# Designing a minibinder for ribosomal protein bL9

The target is the bacterial large ribosomal subunit protein bL9.

Target sequence: MKIILMENIPKLGESGKIIEVKDGYARNYLIPKGLALPATPGSLRMFEQIKKQRLSAEEKRKQKLRELAEQIEGMSIDILVRVDEEDRLFGSVTPQMVVDAFKEKGIDIDRKWVIIEEPIQSLGVYSIKIKPSDDLESNVRLWVVKA

Starting minibinder: SKEEKRALRELKYEVLRTFAGEVMGIQARRQAVFKLSMRARRVKEAFGGLAEELEKIIQGLKGTEEEFKAQMEKLSEIAIEIVKEINRLIRQ

Predicted complex (target, then binder):
């Protein structure tokens, strides 16, 4: 059975490629999962429409990230921690702690965007970066204070 | 000495608590900053200039929200410098 791939699939090929596979594999897995369409004249038109929709969605996502980076630039957030008698944290400030602190201000960020260049292991004020993408970064000030 | 380091740690706690983003009325924060500047002078002479700047800015405030917010940024930068100096002294 000839099909058009809707995605890049390892061992099968790239998106838009027309390949031949066993009928059962196409009918019971690839087509129902949205990974392929039957290789018909109408399927090419469907593929182009889905491709166009995906590009528009990607541009909207990039714009949201730019707006988010502008919103958080220069913000100060509080991290409340437990410390020993010498003001040392049990461990260090983690990216998850930063995510949680932003969430308390009503801002959702991804843990993977949090860049802490050196371990933060004591009370104080520190500068960190939030990088939603390779070309977007925001500077944020952390106030690491005793709970 | 151990006593000096304890006093420095307590001062650091007060600085961080005063300037962190906790909600505090203008008058309460003014009073806390003034007490802090006096304590910083008594604990270490190196803070004397920084503590005097805190007092001068606070005494000059007119109490409008925008003026206080603008001066709080300056006060916060002084507070950050005090915390840096405390951390340096504790590590000696």
């Amino acid at each position: 059975m000839k099909i058009i791939l809707m995605e890049n699939i390892p061992k099968l090929g790239e998106s838009g490629k027309i390949i031949e596979v066993k009928d059962g594999y196409a009918r019971n897995y690839l087509i129902p999962k949205g990974l392929a369409l039957p290789a018909t004249p109408g399927s090419l038109r469907m593929f182009e429409q889905i491709k166009k929709q995906r590009l528009s969605a990607e541009e909207k996502r990039k714009q949201k990230l730019r707006e988010l980076a502008e919103q958080i630039e220069g913000m100060s957030i509080d991290i409340l921690v437990r410390v020993d008698e010498e003001d040392r944290l049990f461990g260090s400030v983690t990216p998850q702690m930063v995510v949680d602190a932003f969430k308390e201000k009503g801002i959702d960020i991804d843990r993977k965007w949090v860049i802490i260049e050196e371990p933060i292991q004591s009370l104080g004020v520190y500068s960190i970066k939030i990088k939603p993408s390779d070309d977007l970064e925001s500077n944020v000030r952390l106030w690491v204070v005793k709970a | 000495s151990k006593e000096e380091k304890r006093a420095l740690r307590e001062l650091k706690y007060e600085v961080l608590r005063t300037f962190a983003g906790e909600v505090m009325g203008i008058q309460a924060r003014r009073q806390a900053v003034f007490k802090l500047s006096m304590r910083a002078r008594r604990v270490k002479e190196a803070f004397g200039g920084l503590a005097e700047e805190l007092e001068k800015i606070i005494q000059g405030l007119k109490g409008t929200e925008e003026e206080f917010k603008a001066q709080m940024e300056k006060l916060s930068e002084i507070a950050i410098e005090i915390v840096k100096e405390i951390n340096r002294l504790i590590r000696q």

All structures and binding changes here are a computer model's predictions, not measurements.

## 1. What does G25S/Q27N do?

G25S/Q27N comes out level with the starting design in the prediction, so the start remains the incumbent. Both positions lie in the binder's first helix, and neither touches the target steadily before or after mutation.

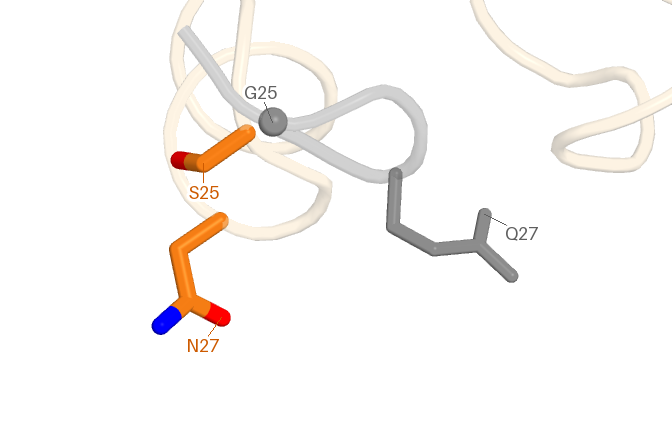
G25S/Q27N, with old side chains gray and new ones orange; target residues, blue in these close-ups, are too distant to appear. Throughout, dashed lines are the polar contacts of just the one model drawn; a bond that most other predictions lack is treated as absent in the text.

## 2. How does R9K/K12M fare?

R9K/K12M comes out far behind in the prediction, with no reliable placement on the target. In the incumbent's first helix, Arg9 rests against the target's Glu86 and Asp87, and Lys12 forms a salt bridge with Asp87. Methionine cannot pair with this acidic loop and lysine offers fewer hydrogen bonds than arginine, so either mutation could contribute.

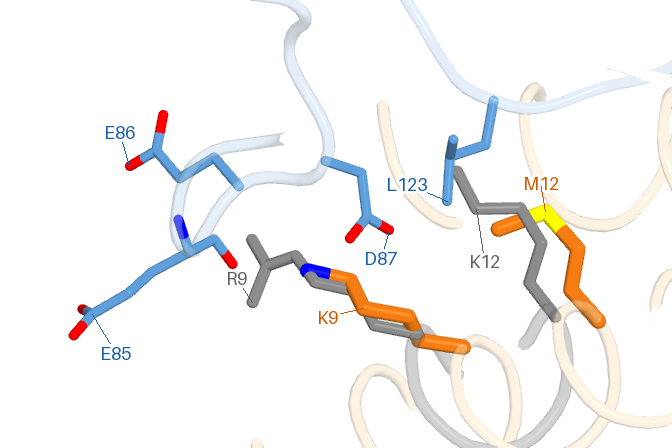
R9K/K12M beside target Glu85, Glu86 and Asp87.

## 3. What follows from A7G/E22R/Q27N?

With A7G/E22R/Q27N, the design comes out ahead in the prediction and becomes the incumbent. None of these first-helix positions had a steady contact, but Arg22 now hydrogen-bonds to the target's Ser76. Its longer reach may help, though the effect cannot be separated from Gly7 and Asn27, which stay clear of the target.

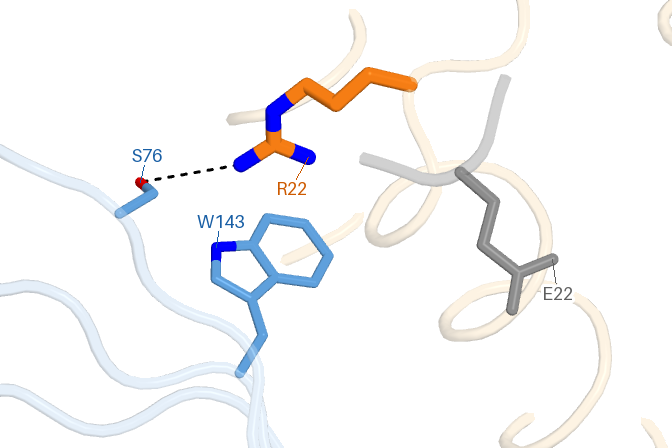
E22R near target Ser76 and Trp143.

## 4. What happens with Y13W/L16M/A20L?

Y13W/L16M/A20L lands far behind in the prediction, without a dependable pose. Along the incumbent's first helix, Tyr13 lies against the target's Lys146, Leu16 against Leu123, Gly124, Trp143 and Val145, and Ala20 against Trp143. Larger or differently shaped side chains may crowd this largely hydrophobic patch.

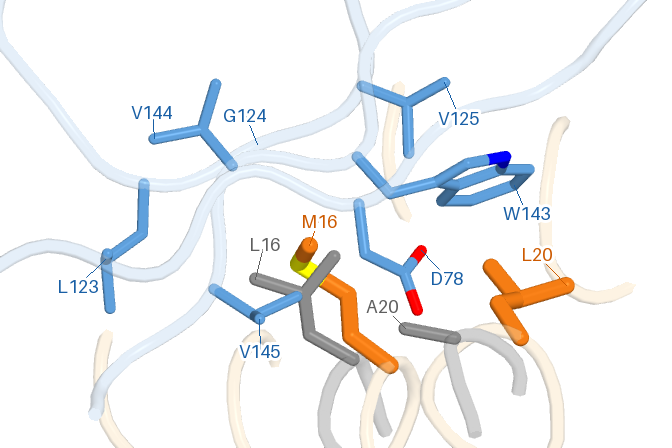
L16M and A20L by target Leu123, Trp143 and Val145.

## 5. Where does A20F/R22L/S76E leave the design?

A20F/R22L/S76E leaves it far behind in the prediction, its placement uncertain. The binder's Ser76, in the second helix, had no steady contact, and Leu22 cannot make arginine's hydrogen bond. Position 20 again grows beside the target's Trp143, hinting that space there is limited.

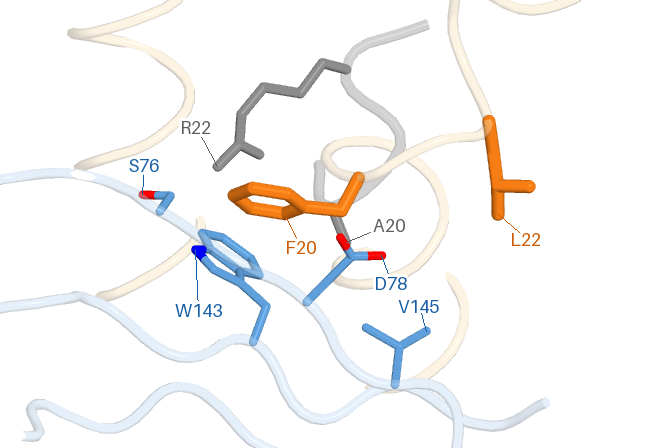
A20F and R22L near target Ser76, Asp78 and Trp143.

## 6. What is the effect of L16M/R17D?

The prediction puts L16M/R17D behind the incumbent. Met16 keeps the target's Gly124, Trp143 and Val145 but loses Leu123, while Asp17 gives up arginine's glancing touch on Val145. Branched leucine may fill this patch better. New salt bridges from binder Arg9 to the acidic loop, and a hydrogen bond from binder Tyr13 to target Asp87, do not compensate.

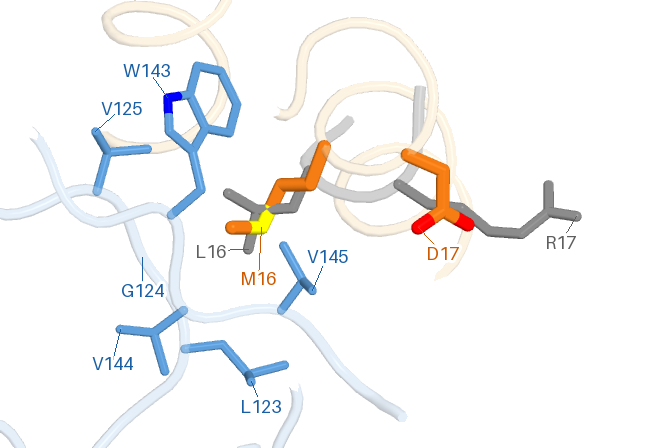
L16M/R17D beside target Leu123, Gly124, Trp143 and Val145.

## 7. What does R22L/G60E bring?

R22L/G60E comes out far ahead in the prediction and takes over as incumbent. Leu22 drops the hydrogen bond to target Ser76, and neither it nor Glu60, in the second helix, touches the target steadily. The pose shifts: binder Arg9 gains a salt bridge and Tyr13 a hydrogen bond with target Asp87, while binder Ile80 leaves Arg141 and Trp143.

Step 6 gained those Asp87 bonds too, so they do not explain the result alone. Replacing flexible glycine may steady the helix, but that is an inference.

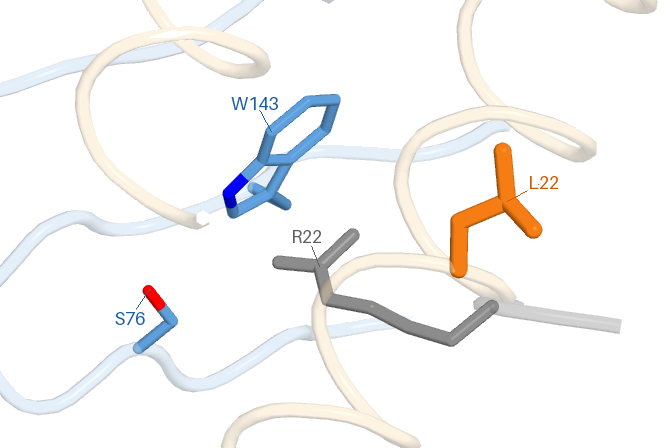
R22L near target Ser76 and Trp143.

## 8. How does R9K/N27L/F34R compare?

R9K/N27L/F34R comes out far behind in the prediction. Lys9 trades salt bridges with the target's Glu86 and Asp87 for a backbone hydrogen bond to Glu85. Leu27 touches target Met75 but cannot keep the bond that Asn27 by now makes to the backbone of target Ser76. Arg34 replaces phenylalanine's packing on target Glu70 with a backbone bond, while binder Arg30 loses its bonds to Glu70 and Gln71. The new contacts seem poor substitutes.

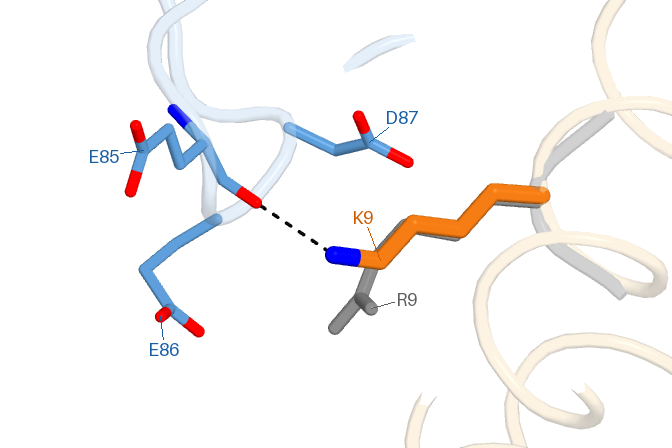
R9K beside target Glu85, Glu86 and Asp87.

## 9. What comes of R30K/Q31H/F34N?

In the prediction, R30K/Q31H/F34N finishes far behind. In the incumbent's first helix, Arg30 hydrogen-bonds to the backbone of target Glu70, Gln71 and Glu73, Gln31 bonds to Gln71, and Phe34 lies against Glu70 and Gln71. No replacement holds a steady contact, and binder Met38 and Arg41 also lose theirs. This stretch apparently lets go of the target's helix.

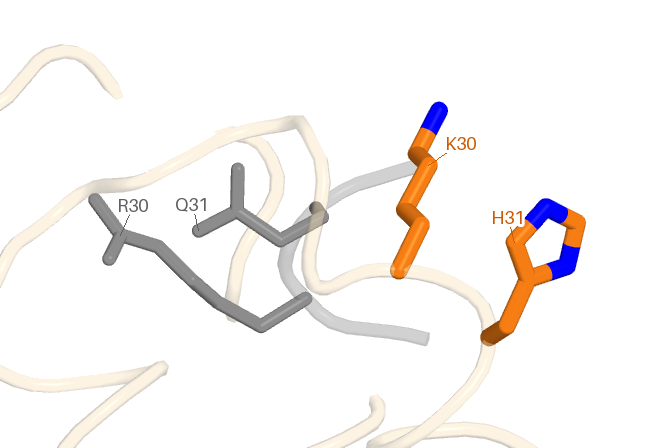
R30K and Q31H, with no target residue near enough to draw.

## 10. What does R9Y/K69Y do?

R9Y/K69Y falls far behind in the prediction, and no trustworthy pose emerges. Tyrosine lacks the charge that pairs binder Arg9 with the acidic loop. In the second helix, it also puts a bulky ring where Lys69 rested against the target's Gly74. Either could be responsible.

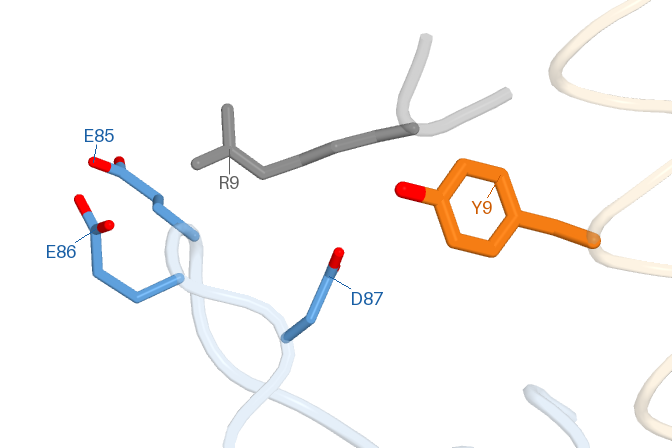
R9Y beside target Glu85, Glu86 and Asp87.

## 11. How does F19R/S76Q turn out?

F19R/S76Q comes out far behind in the prediction. Arg19, in the first helix, still touches the target's Trp143 and adds a salt bridge to Asp78, while the binder's residue 76 moves from Arg141 to Trp143. The pose shifts, pulling binder Ala20 and Val23 off Trp143 and breaking Arg9's bridge to Asp87. Hydrophobic cover on the tryptophan may matter more than the added charge pair.

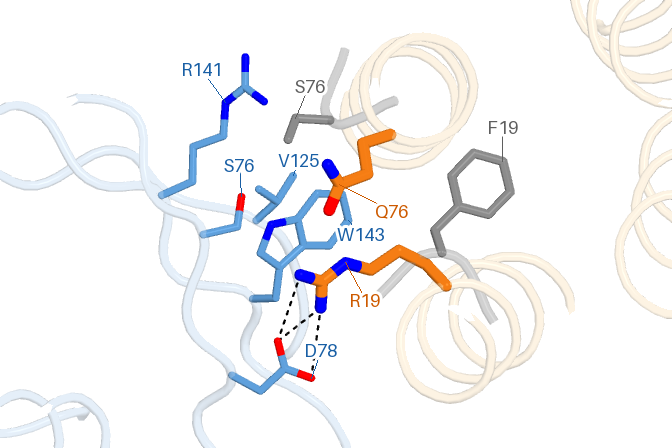
F19R/S76Q near target Asp78, Arg141 and Trp143.

## 12. What happens with Y13N/N27Y/A79M?

Y13N/N27Y/A79M ends far behind in the prediction, with no convincing placement. Binder Tyr13 hydrogen-bonds to target Asp87 and lies against Leu123 and Lys146, a span asparagine probably cannot cover. Tyr27 replaces a compact hydrogen-bonding residue, and Met79 adds bulk where the second helix meets target Trp143.

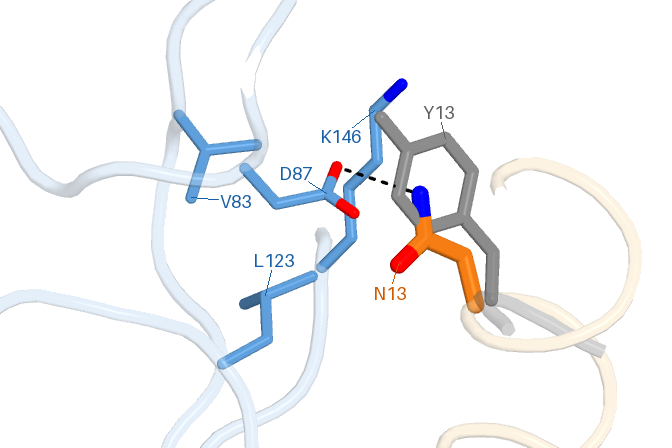
Y13N among target Asp87, Leu123 and Lys146.

## 13. Where does R9M/F19H/R42Q stand?

Once R9M/F19H/R42Q is made, the design comes out far behind in the prediction and its pose is unresolved. Met9 cannot form salt bridges, and His19 offers target Trp143 a smaller, more polar ring. These are likelier causes than replacing binder Arg42, which only grazed target Glu67.

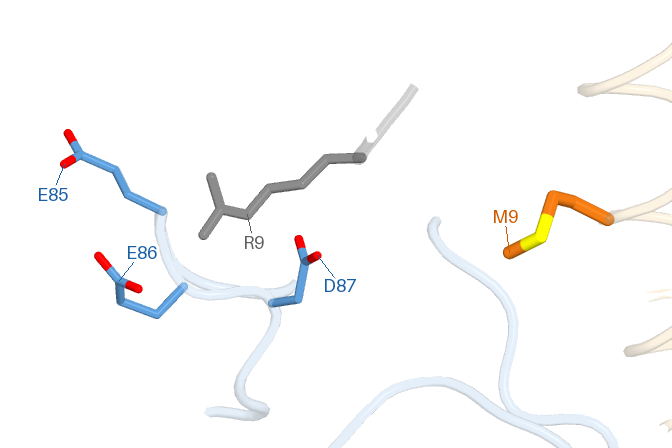
R9M beside target Glu85, Glu86 and Asp87.

## 14. What is the effect of F34Y/K69Y/S76L?

The prediction places F34Y/K69Y/S76L far behind, without a reliable pose. Each mutation enlarges a contacting binder residue: Phe34 against target Glu70 and Gln71, Lys69 against Gly74, and Ser76 against Arg141. Crowding is plausible, but no single culprit is identified.

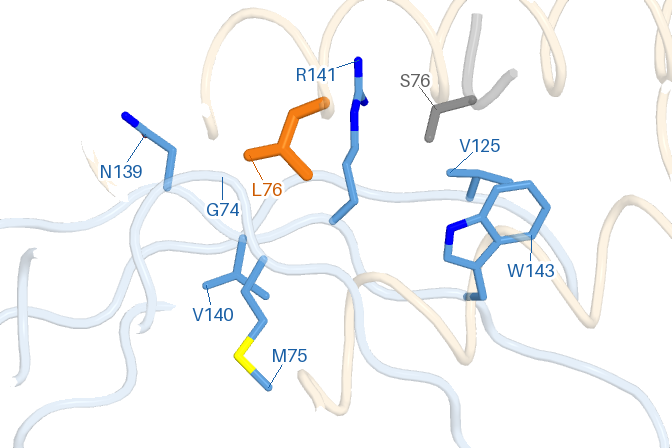
S76L near target Val125, Arg141 and Trp143.

## 15. How does R30K/Q31Y fare?

R30K/Q31Y comes out far behind in the prediction. Both positions lose their hydrogen bonds to the target, and binder Met24, Asn27 and Phe34 shed contacts too. As in step 9, lysine seems unable to replace arginine's forked tip against the target's backbone, though position 31 changes both times.

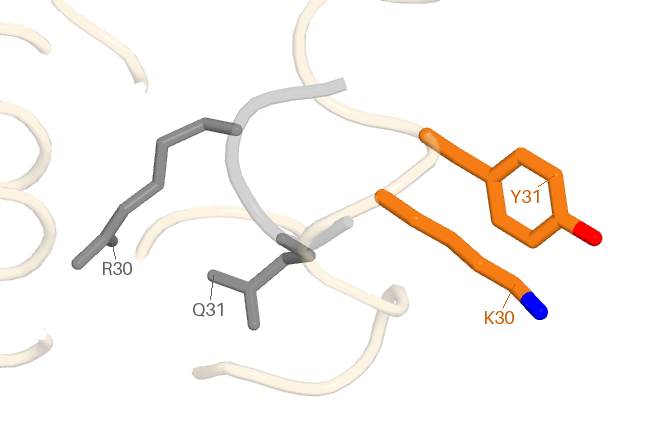
R30K/Q31Y, with no target residue near enough to draw.

## 16. What does F34L/E73K bring?

F34L/E73K trails the incumbent in the prediction. Leu34 preserves packing on target Glu70 and Gln71. In the binder's second helix, Lys73 still touches target Arg141 but replaces a salt bridge with like charges, the likelier cost. Binder Leu16 also slips off Trp143.

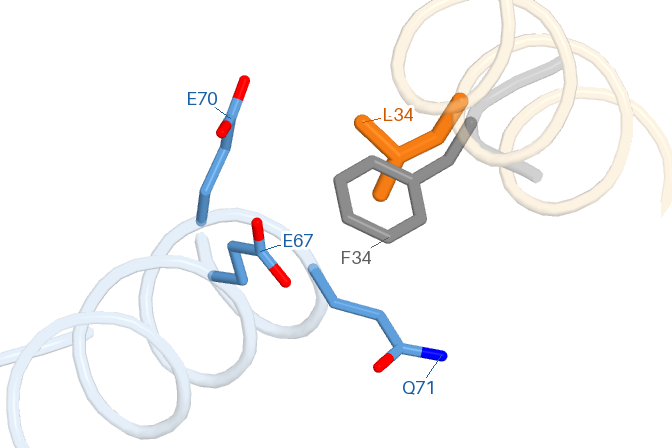
F34L beside target Glu67, Glu70 and Gln71.

## What does this target want from a binder?

The best design comes from step 7 and is far ahead of the start in the prediction. It carries A7G/E22L/Q27N/G60E and has a confidently modelled interface.

Final sequence: SKEEKRGLRELKYEVLRTFAGLVMGINARRQAVFKLSMRARRVKEAFGGLAEELEKIIQELKGTEEEFKAQMEKLSEIAIEIVKEINRLIRQ

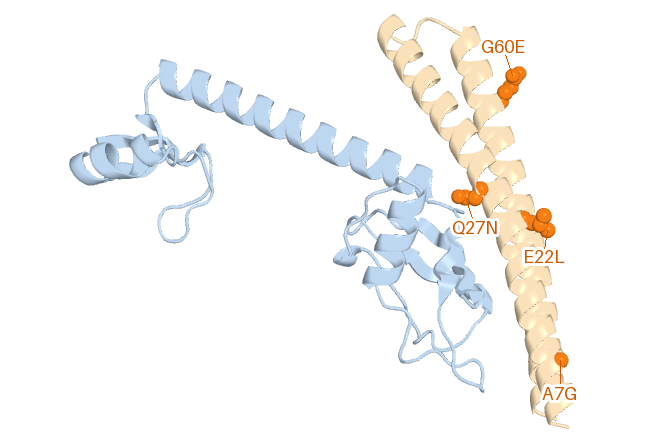
The final complex, with the target pale blue, the binder pale orange and mutated side chains as orange spheres.

Every step combines mutations, so individual preferences are inferred. At the target's Glu86 and Asp87, the predictions favor positively charged Arg9 and Lys12 on the binder, with Tyr13 supplying a ring and a hydroxyl. Around target Trp143, they favor hydrophobic cover from binder Leu16, Phe19, Val23 and Met24, and small alanines at 20 and 79.

Farther along, they favor hydrogen bonding from binder Asn27, Arg30 and Gln31, largely to the target's backbone, with hydrophobic Phe34 and Met38 against its helix. Binder Arg41 pairs with target Glu70, and binder Glu73 with target Arg141.

The predictions disfavor replacing Arg9 or Arg30, even with lysine, adding bulk at binder positions 20, 69, 76 or 79, making position 19 polar, and facing target Arg141 with a positive charge.